The starting design is an 86-residue helical minibinder, and its target is an SH3 domain-containing protein from Actinomycetes.

Target: MLERIRAAAVLAVAAAAVTAAPAHATVQSGSGTINDPWVPTRAAHITCQTATLFGNYTPGQGHSDPIATLVQGNYIGVRYITADHYSADVFWHGSSKWGFLLRDCFALN

Starting design: MSLKELKKLSPSELVLLYIKAKKEGNDELMELVQQVLSNKLGPKKEPPYKAMNKLFDEIEKNEEKLEDPKELKKFVKKYEKKYKNQ

In silico complex, binder last:
């Protein structure tokens, strides 16, 4: 009873607060695949000590065209994760640069 | 602003909106504007991120200059011609 009441009250307050905002201005769509990318991108952060942002990724061939080096904690937006789960198409916030990063070097927030 | 609303804007309006979004620190709007504007002024062949990123670097380098309507029109025409036949 107490846990159900608290959970219901928290959900009701959170739902009311969310629905009170003009939520449709930031509606997330997509599944994060190349054919159905996330729009807007999904917030994430770099987890590796350093991570290279590449201009190109080709499945079976790898990354090429290095653009920049990101560091742990840098804020990115993920557009899609490649089907082989090796790479992701990302936007690097603050720099406004797009590119590809190793999937294993970031975590979704 | 939604992606649908942004797609209706002219390239000049999108450049100015990008500059405004950058000044305001509105990263989400910058990201959306980049996607729409690159389809209008960016390279058409993939994967073009070095060239796409360079377009926005040039906008950022020239923020003050591009607020002048004459310079903005010149900039937009340059990039519309650059990739026209791709």
């Amino acid at each position: 009873m107490l846990e159900r009441i608290r959970a219901a009250a928290v959900l009701a307050v959170a739902a009311a607060a969310v629905t009170a905002a003009p939520a449709h201005a930031t509606v997330q769509s997509g599944s994060g695949t190349i054919n159905d990318p996330w729009v807007p991108t999904r917030a994430a952060h770099i987890t590796c000590q350093t991570a290279t942002l590449f201009g190109n990724y080709t499945p079976g061939q790898g990354h090429s065209d290095p653009i920049a080096t990101l560091v742990q904690g840098n804020y990115i937006g993920v557009r899609y994760i490649t089907a082989d789960h090796y790479s992701a198409d990302v936007f690097w916030h603050g720099s406004s640069k797009w590119g590809f990063l190793l999937r294993d070097c970031f975590a979704l927030n | 602003m939604s992606l649908k609303e942004l797609k209706k804007l002219s390239p000049s309006e999108l450049v100015l909106l990008y500059i405004k979004a950058k000044k305001e620190g509105n990263d989400e709007l910058m990201e959306l504007v980049q996607q729409v504007l690159s389809n209008k002024l960016g390279p058409k062949k993939e994967p073009p991120y070095k060239a796409m990123n360079k377009l926005f670097d040039e906008i950022e380098k020239n923020e003050e200059k591009l607020e002048d309507p004459k310079e903005l029109k010149k900039f937009v025409k340059k990039y519309e011609k650059k990739y026209k036949n791709q």

Binder helices 3 and 4 lie against the target's strands around W98 and reach its loop residues T41 and H93, while helix 1 touches target V39. All structures and outcomes here are computed, and none has been checked by experiment. Each variant is made from and compared with the template, the best design so far. Edited residues always belong to the binder.

L3 touches target V39, E31 hydrogen-bonds to target T41, Q35 lies against target W98, and Y49 hydrogen-bonds to target D89. Does combining L3->E, E31->H, Q35->E and Y49->F help, hurt or leave binding alone?

Result: It hurts predicted binding badly, and the binder cannot be placed reliably. New charges beside nonpolar surfaces or lost hydrogen bonds could be responsible, but no edit can be singled out.

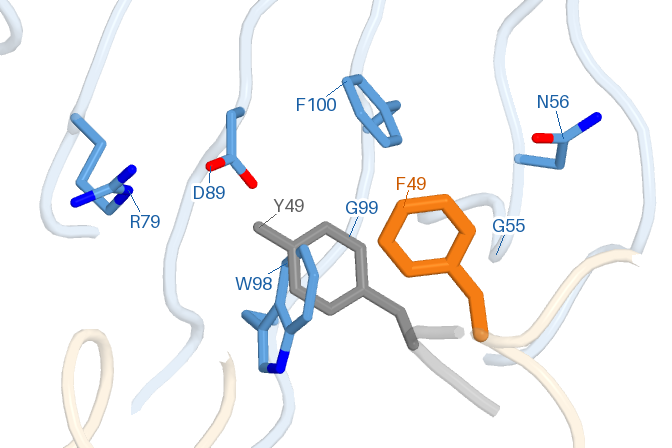
Y49->F near target D89, W98 and F100, with the old side chain gray, the new one orange and target residues blue. Throughout, dashed lines are the polar contacts of just the one model drawn; a bond that most other predictions lack is treated as absent in the text.

N53, in helix 4, rests against target K97 and hydrogen-bonds to the backbone of target W98. Could N53->I weaken the interaction?

Result: Yes, it is predicted to weaken it greatly, leaving no dependable pose. Isoleucine cannot replace the amide's hydrogen bond, so a target backbone group probably goes unpartnered.

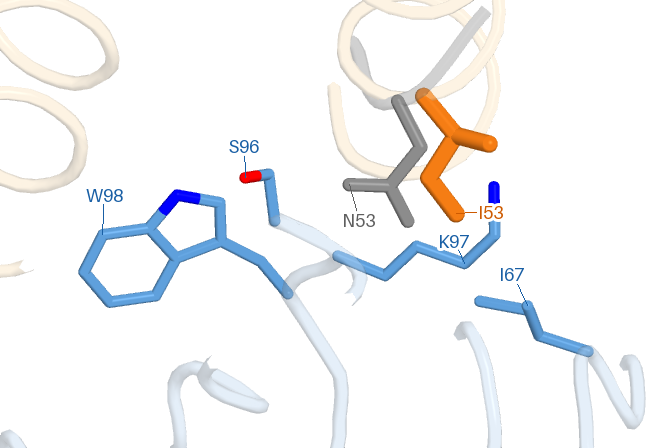
N53->I overlaid on the earlier pose, near target K97 and W98.

Y18 grazes target S96, E28 has no lasting contact, Q35 touches target W98, and D57 forms a salt bridge with target K97. Would a variant with Y18->F, E28->Q, Q35->A and D57->T lose its grip?

Result: No, the modelled grip stays about the same, and the template stands. None of the new residues holds a contact, suggesting that the salt bridge and Q35's packing are dispensable here.

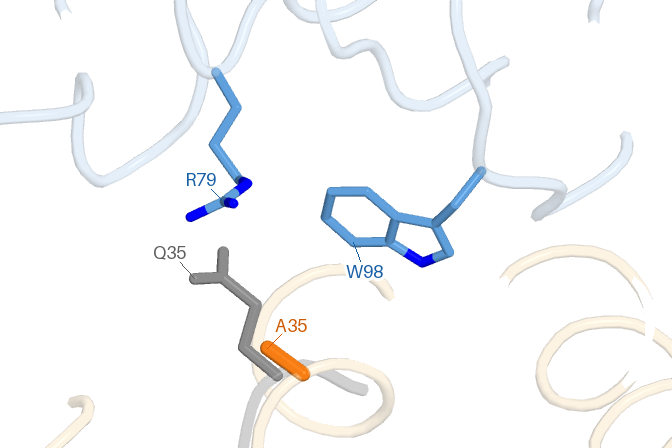
Q35->A near target R79 and W98.

Y49, in helix 4, sits against target G55, W98, G99 and F100 and hydrogen-bonds to target D89. Is binding gained or reduced with Y49->H?

Result: Reduced, in the prediction. Histidine keeps target W98, G99 and F100 but loses G55 and D89, and binder D27 slips off target H93. The shorter ring may anchor this template less well.

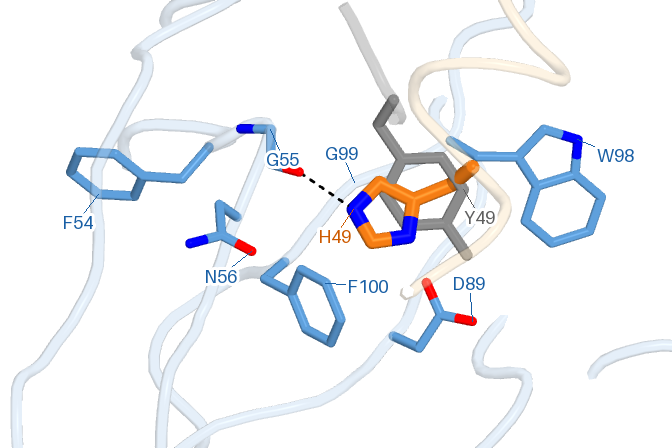
Y49->H near target G55, D89, W98 and F100.

D27, in helix 3, leans against target H93. Would D27->S make a stronger or a weaker candidate?

Result: Much stronger, by prediction, and this variant becomes the template. Serine keeps the contact and adds a hydrogen bond to target H93. A small, neutral hydroxyl probably fits beside this loop more easily than a charged carboxylate.

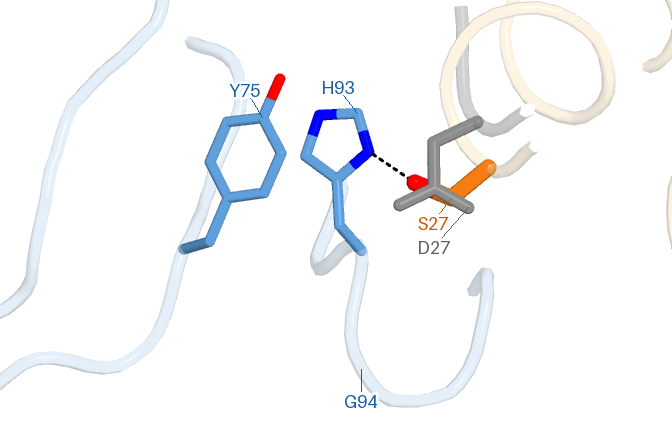
D27->S near target Y75 and H93.

In the new template, Y49 still hydrogen-bonds to target D89 and contacts target W98, G99 and F100. Tighter or looser binding after Y49->H this time?

Result: Neither, in the model, so tyrosine stays. Histidine touches only target W98 and F100, while binder N53 gains packing against target W98. The edit's cost seems to depend on context, and S27 may help the interface absorb it.

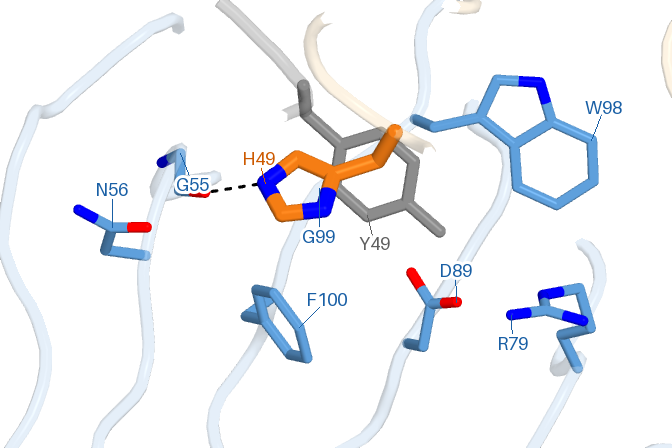
Y49->H near target D89, W98 and F100.

E28 now hydrogen-bonds to target Y75, and Q34 to target W98 and the S96 backbone. P47 touches target F100, and M52 target W98. How do E28->R, Q34->L, P47->I and M52->V rate together?

Result: They hurt predicted binding severely, and no reliable pose emerges. Leucine cannot make Q34's hydrogen bonds, a plausible cause, though the charge reversal and other edits may contribute.

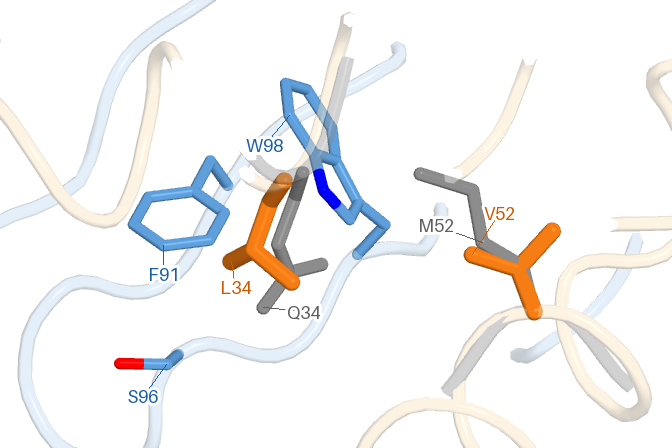
Q34->L and M52->V overlaid on the earlier pose, near target S96 and W98.

Q35 and M52 both lie against target W98, Y49 bonds to target D89, and loop residue K44 has no regular partner. Could Q35->I, K44->S, Y49->H and M52->I weaken the interaction?

Result: Unlikely; they are predicted to strengthen it, and all are carried into the new template. Both isoleucines contact target W98, and H49 now hydrogen-bonds to target D89 while touching W98, G99 and F100. S44 stays free, and binder P47 leaves target F100. Nonpolar packing around the tryptophan may explain the gain, but the credit belongs to the group.

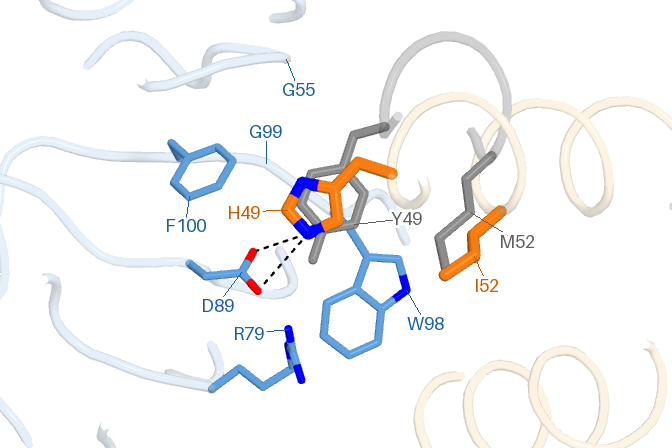
Y49->H and M52->I near target D89, W98 and F100.

Q34, in helix 3, hydrogen-bonds to target W98 and the backbone of target S96. Would a Q34->K variant lose its grip?

Result: Yes, its predicted grip loosens sharply, with no trustworthy placement. An amide both donates and accepts hydrogen bonds, whereas lysine only donates and brings a charge, which probably suits this spot poorly.

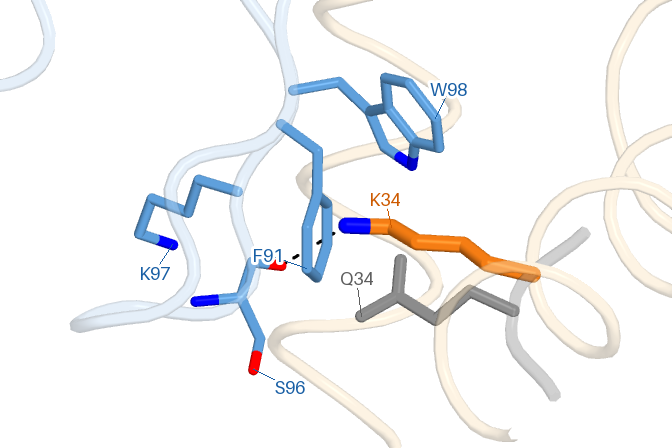
Q34->K near target S96 and W98.

M1, at the binder's tip, makes no sustained contact. Is binding gained or reduced with M1->K?

Result: Neither; predicted binding is about unchanged, and the edit is dropped. Lysine finds no partner either, as expected outside the interface.

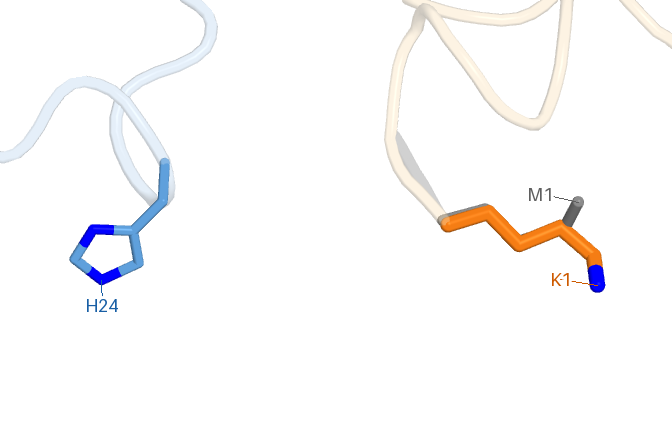
M1->K with target H24.

Y18 and M30 brush target S96, while S27 and E28 hydrogen-bond to target H93 and Y75, respectively. Would Y18->H, S27->N, E28->F and M30->H make a stronger or a weaker candidate?

Result: Far weaker, the prediction says, and the pose becomes uncertain. Asparagine may crowd the spot serine fits, and phenylalanine cannot supply E28's hydrogen bond, but these effects are not separated.

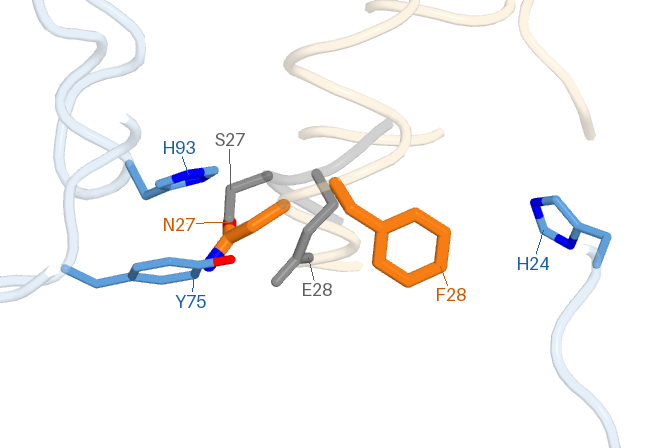
E28->F and S27->N overlaid on the earlier pose, near target Y75 and H93.

E60, in helix 4, only skims target S96. Tighter or looser binding after E60->M?

Result: Neither, as computed, so E60 stays. Methionine makes no lasting contact, suggesting that this edge position matters little.

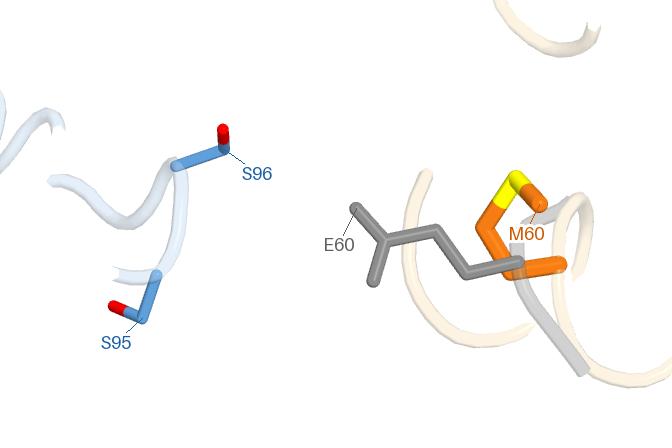
E60->M near target S95 and S96.

E31, in helix 3, hydrogen-bonds to the side chain and backbone of target T41 and lies against target F91 and W98. Does E31->I help, hurt or make no difference?

Result: It hurts greatly in the prediction, which no longer settles on a pose. Isoleucine gives up the hydrogen bonds, and its short, branched shape may also fail to reproduce glutamate's packing.

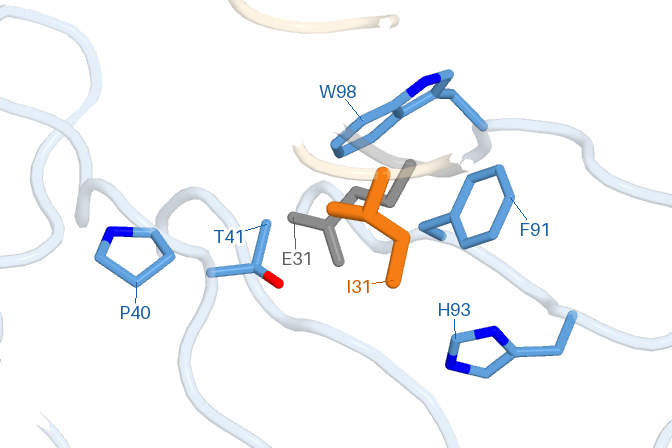
E31->I near target T41, F91 and W98.

Y18 grazes target S96, E28 bonds to target Y75, E31 bonds to target T41, and L32 touches target P40. Could Y18->W, E28->N, E31->M and L32->M weaken the interaction?

Result: Unlikely; predicted binding stays similar, and the template is retained. The pose shifts, with M31 lying against target P40, T41, F91 and W98. N28 keeps the bond to target Y75, M32 and binder I35 touch target P40, and W18 is free. Binder L3 leaves target V39, and Q34 loses its bond to target W98. A long, flexible residue at 31 may trade hydrogen bonds for packing, at least alongside these edits.

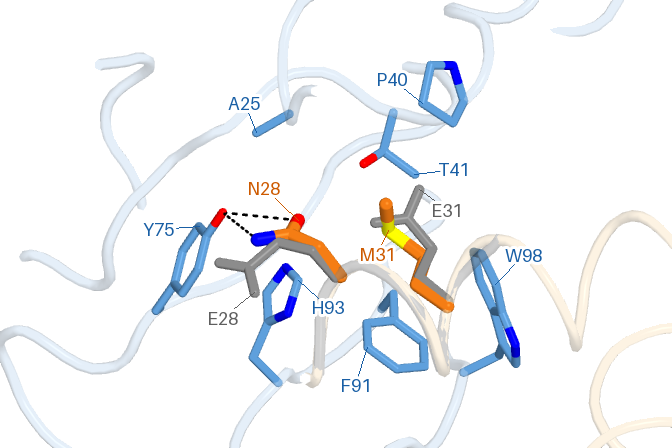
E31->M and E28->N near target P40, T41, Y75 and W98, with the old binder overlaid on the new pose.

S27, Q34 and H49 hydrogen-bond to target H93, W98 and D89, respectively, and D57 pairs with target K97. Would a variant with S27->E, Q34->K, H49->P and D57->K lose its grip?

Result: Yes, the modelled grip loosens drastically, without a credible pose. Q34->K is very damaging alone and could suffice. Proline also removes an aromatic ring, and K57 may repel target K97.

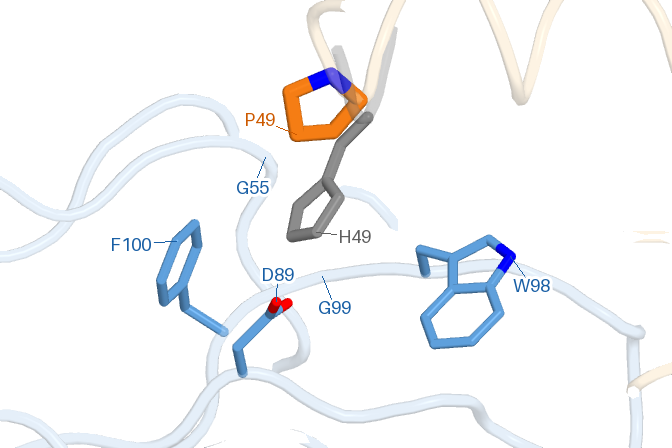
H49->P overlaid on the earlier pose, near target D89, W98 and F100.

L3, in helix 1, rests against target V39 and P40. Is binding gained or reduced with L3->I?

Result: Neither; the prediction hardly moves, and leucine stays. Isoleucine only brushes those residues, so close packing here appears to be optional.

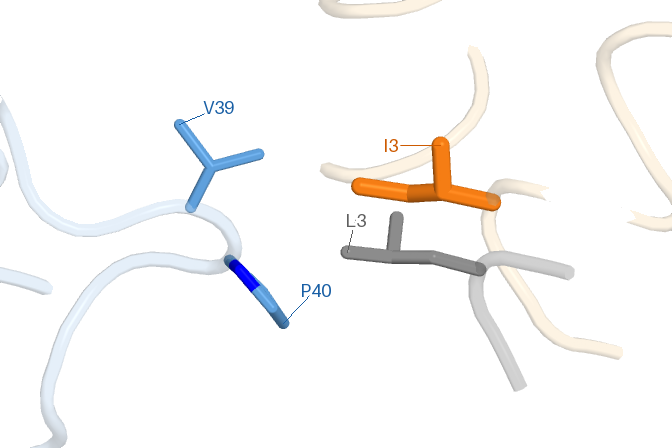
L3->I near target V39 and P40.

S27 and E28 bond to target H93 and Y75, while M30 and E60 skim target S96. Would S27->A, E28->P, M30->K and E60->A make a stronger or a weaker candidate?

Result: Much weaker, by prediction, with no convincing placement. The new side chains at 27 and 28 cannot hydrogen-bond, and proline may disturb helix 3, though the cause is not isolated.

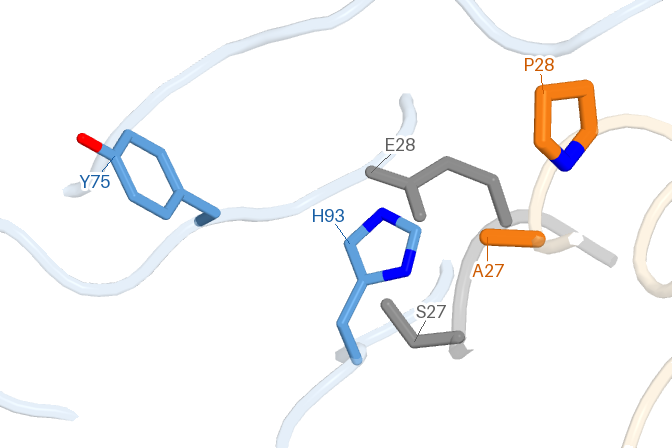
E28->P and S27->A near target Y75 and H93.

I52, in helix 4, lies against target W98. Tighter or looser binding after I52->L?

Result: Neither, really, in the model, so isoleucine stays. Leucine keeps the contact, suggesting that either nonpolar shape suits this ring.

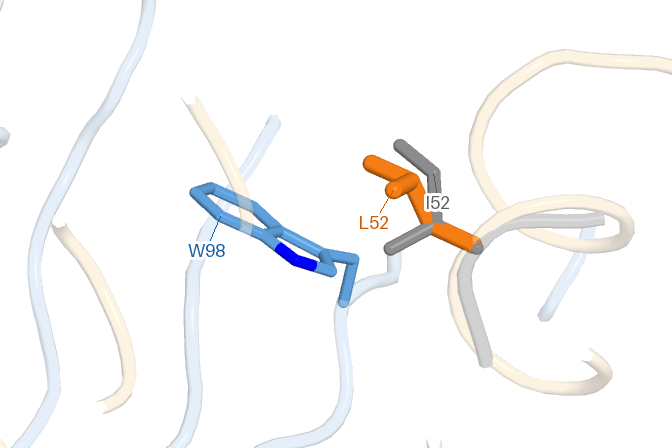
I52->L beside target W98.

The best design overall carries D27->S, Q35->I, K44->S, Y49->H and M52->I. Its modelled interface is confident, and it is predicted to bind far better than the start.

Final design: MSLKELKKLSPSELVLLYIKAKKEGNSELMELVQIVLSNKLGPSKEPPHKAINKLFDEIEKNEEKLEDPKELKKFVKKYEKKYKNQ

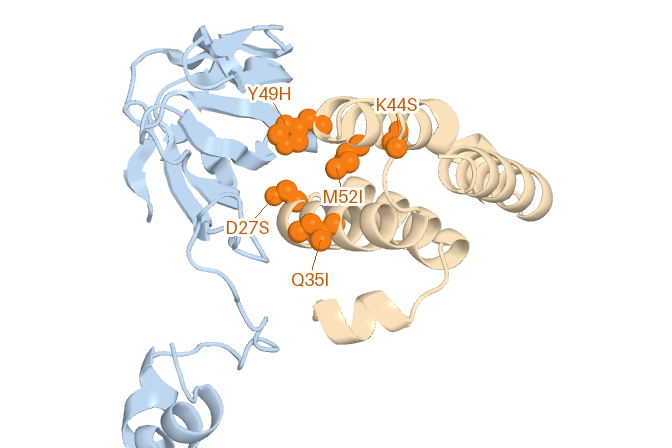
The final complex, with the target pale blue, the binder pale orange and side chains changed from the start as orange spheres.

The predictions favor a binder that surrounds target W98 with nonpolar packing and well-placed hydrogen bonds. That means isoleucine at binder position 35, isoleucine or leucine at 52, and the amides Q34 and N53 to meet the target backbone at S96 and W98. Position 49 suits a polar aromatic ring beside target D89 and F100, with histidine's value depending on its surroundings.

Along the binder's helix 3, the predictions favor serine at 27 for target H93, the clearest single gain, and a hydrogen-bonding residue at 28 for target Y75. Position 31 needs reach toward target T41, F91 and W98: glutamate provides it, and methionine is tolerated in one combination. Binder positions 1, 3 and 60 seem forgiving, and the salt bridge from 57 appears optional.

The clearest edits to avoid are N53->I, Q34->K and E31->I, each predicted to be very damaging alone. Prolines at 28 or 49 and replacements for S27 are also suspect, though they appear only in combination.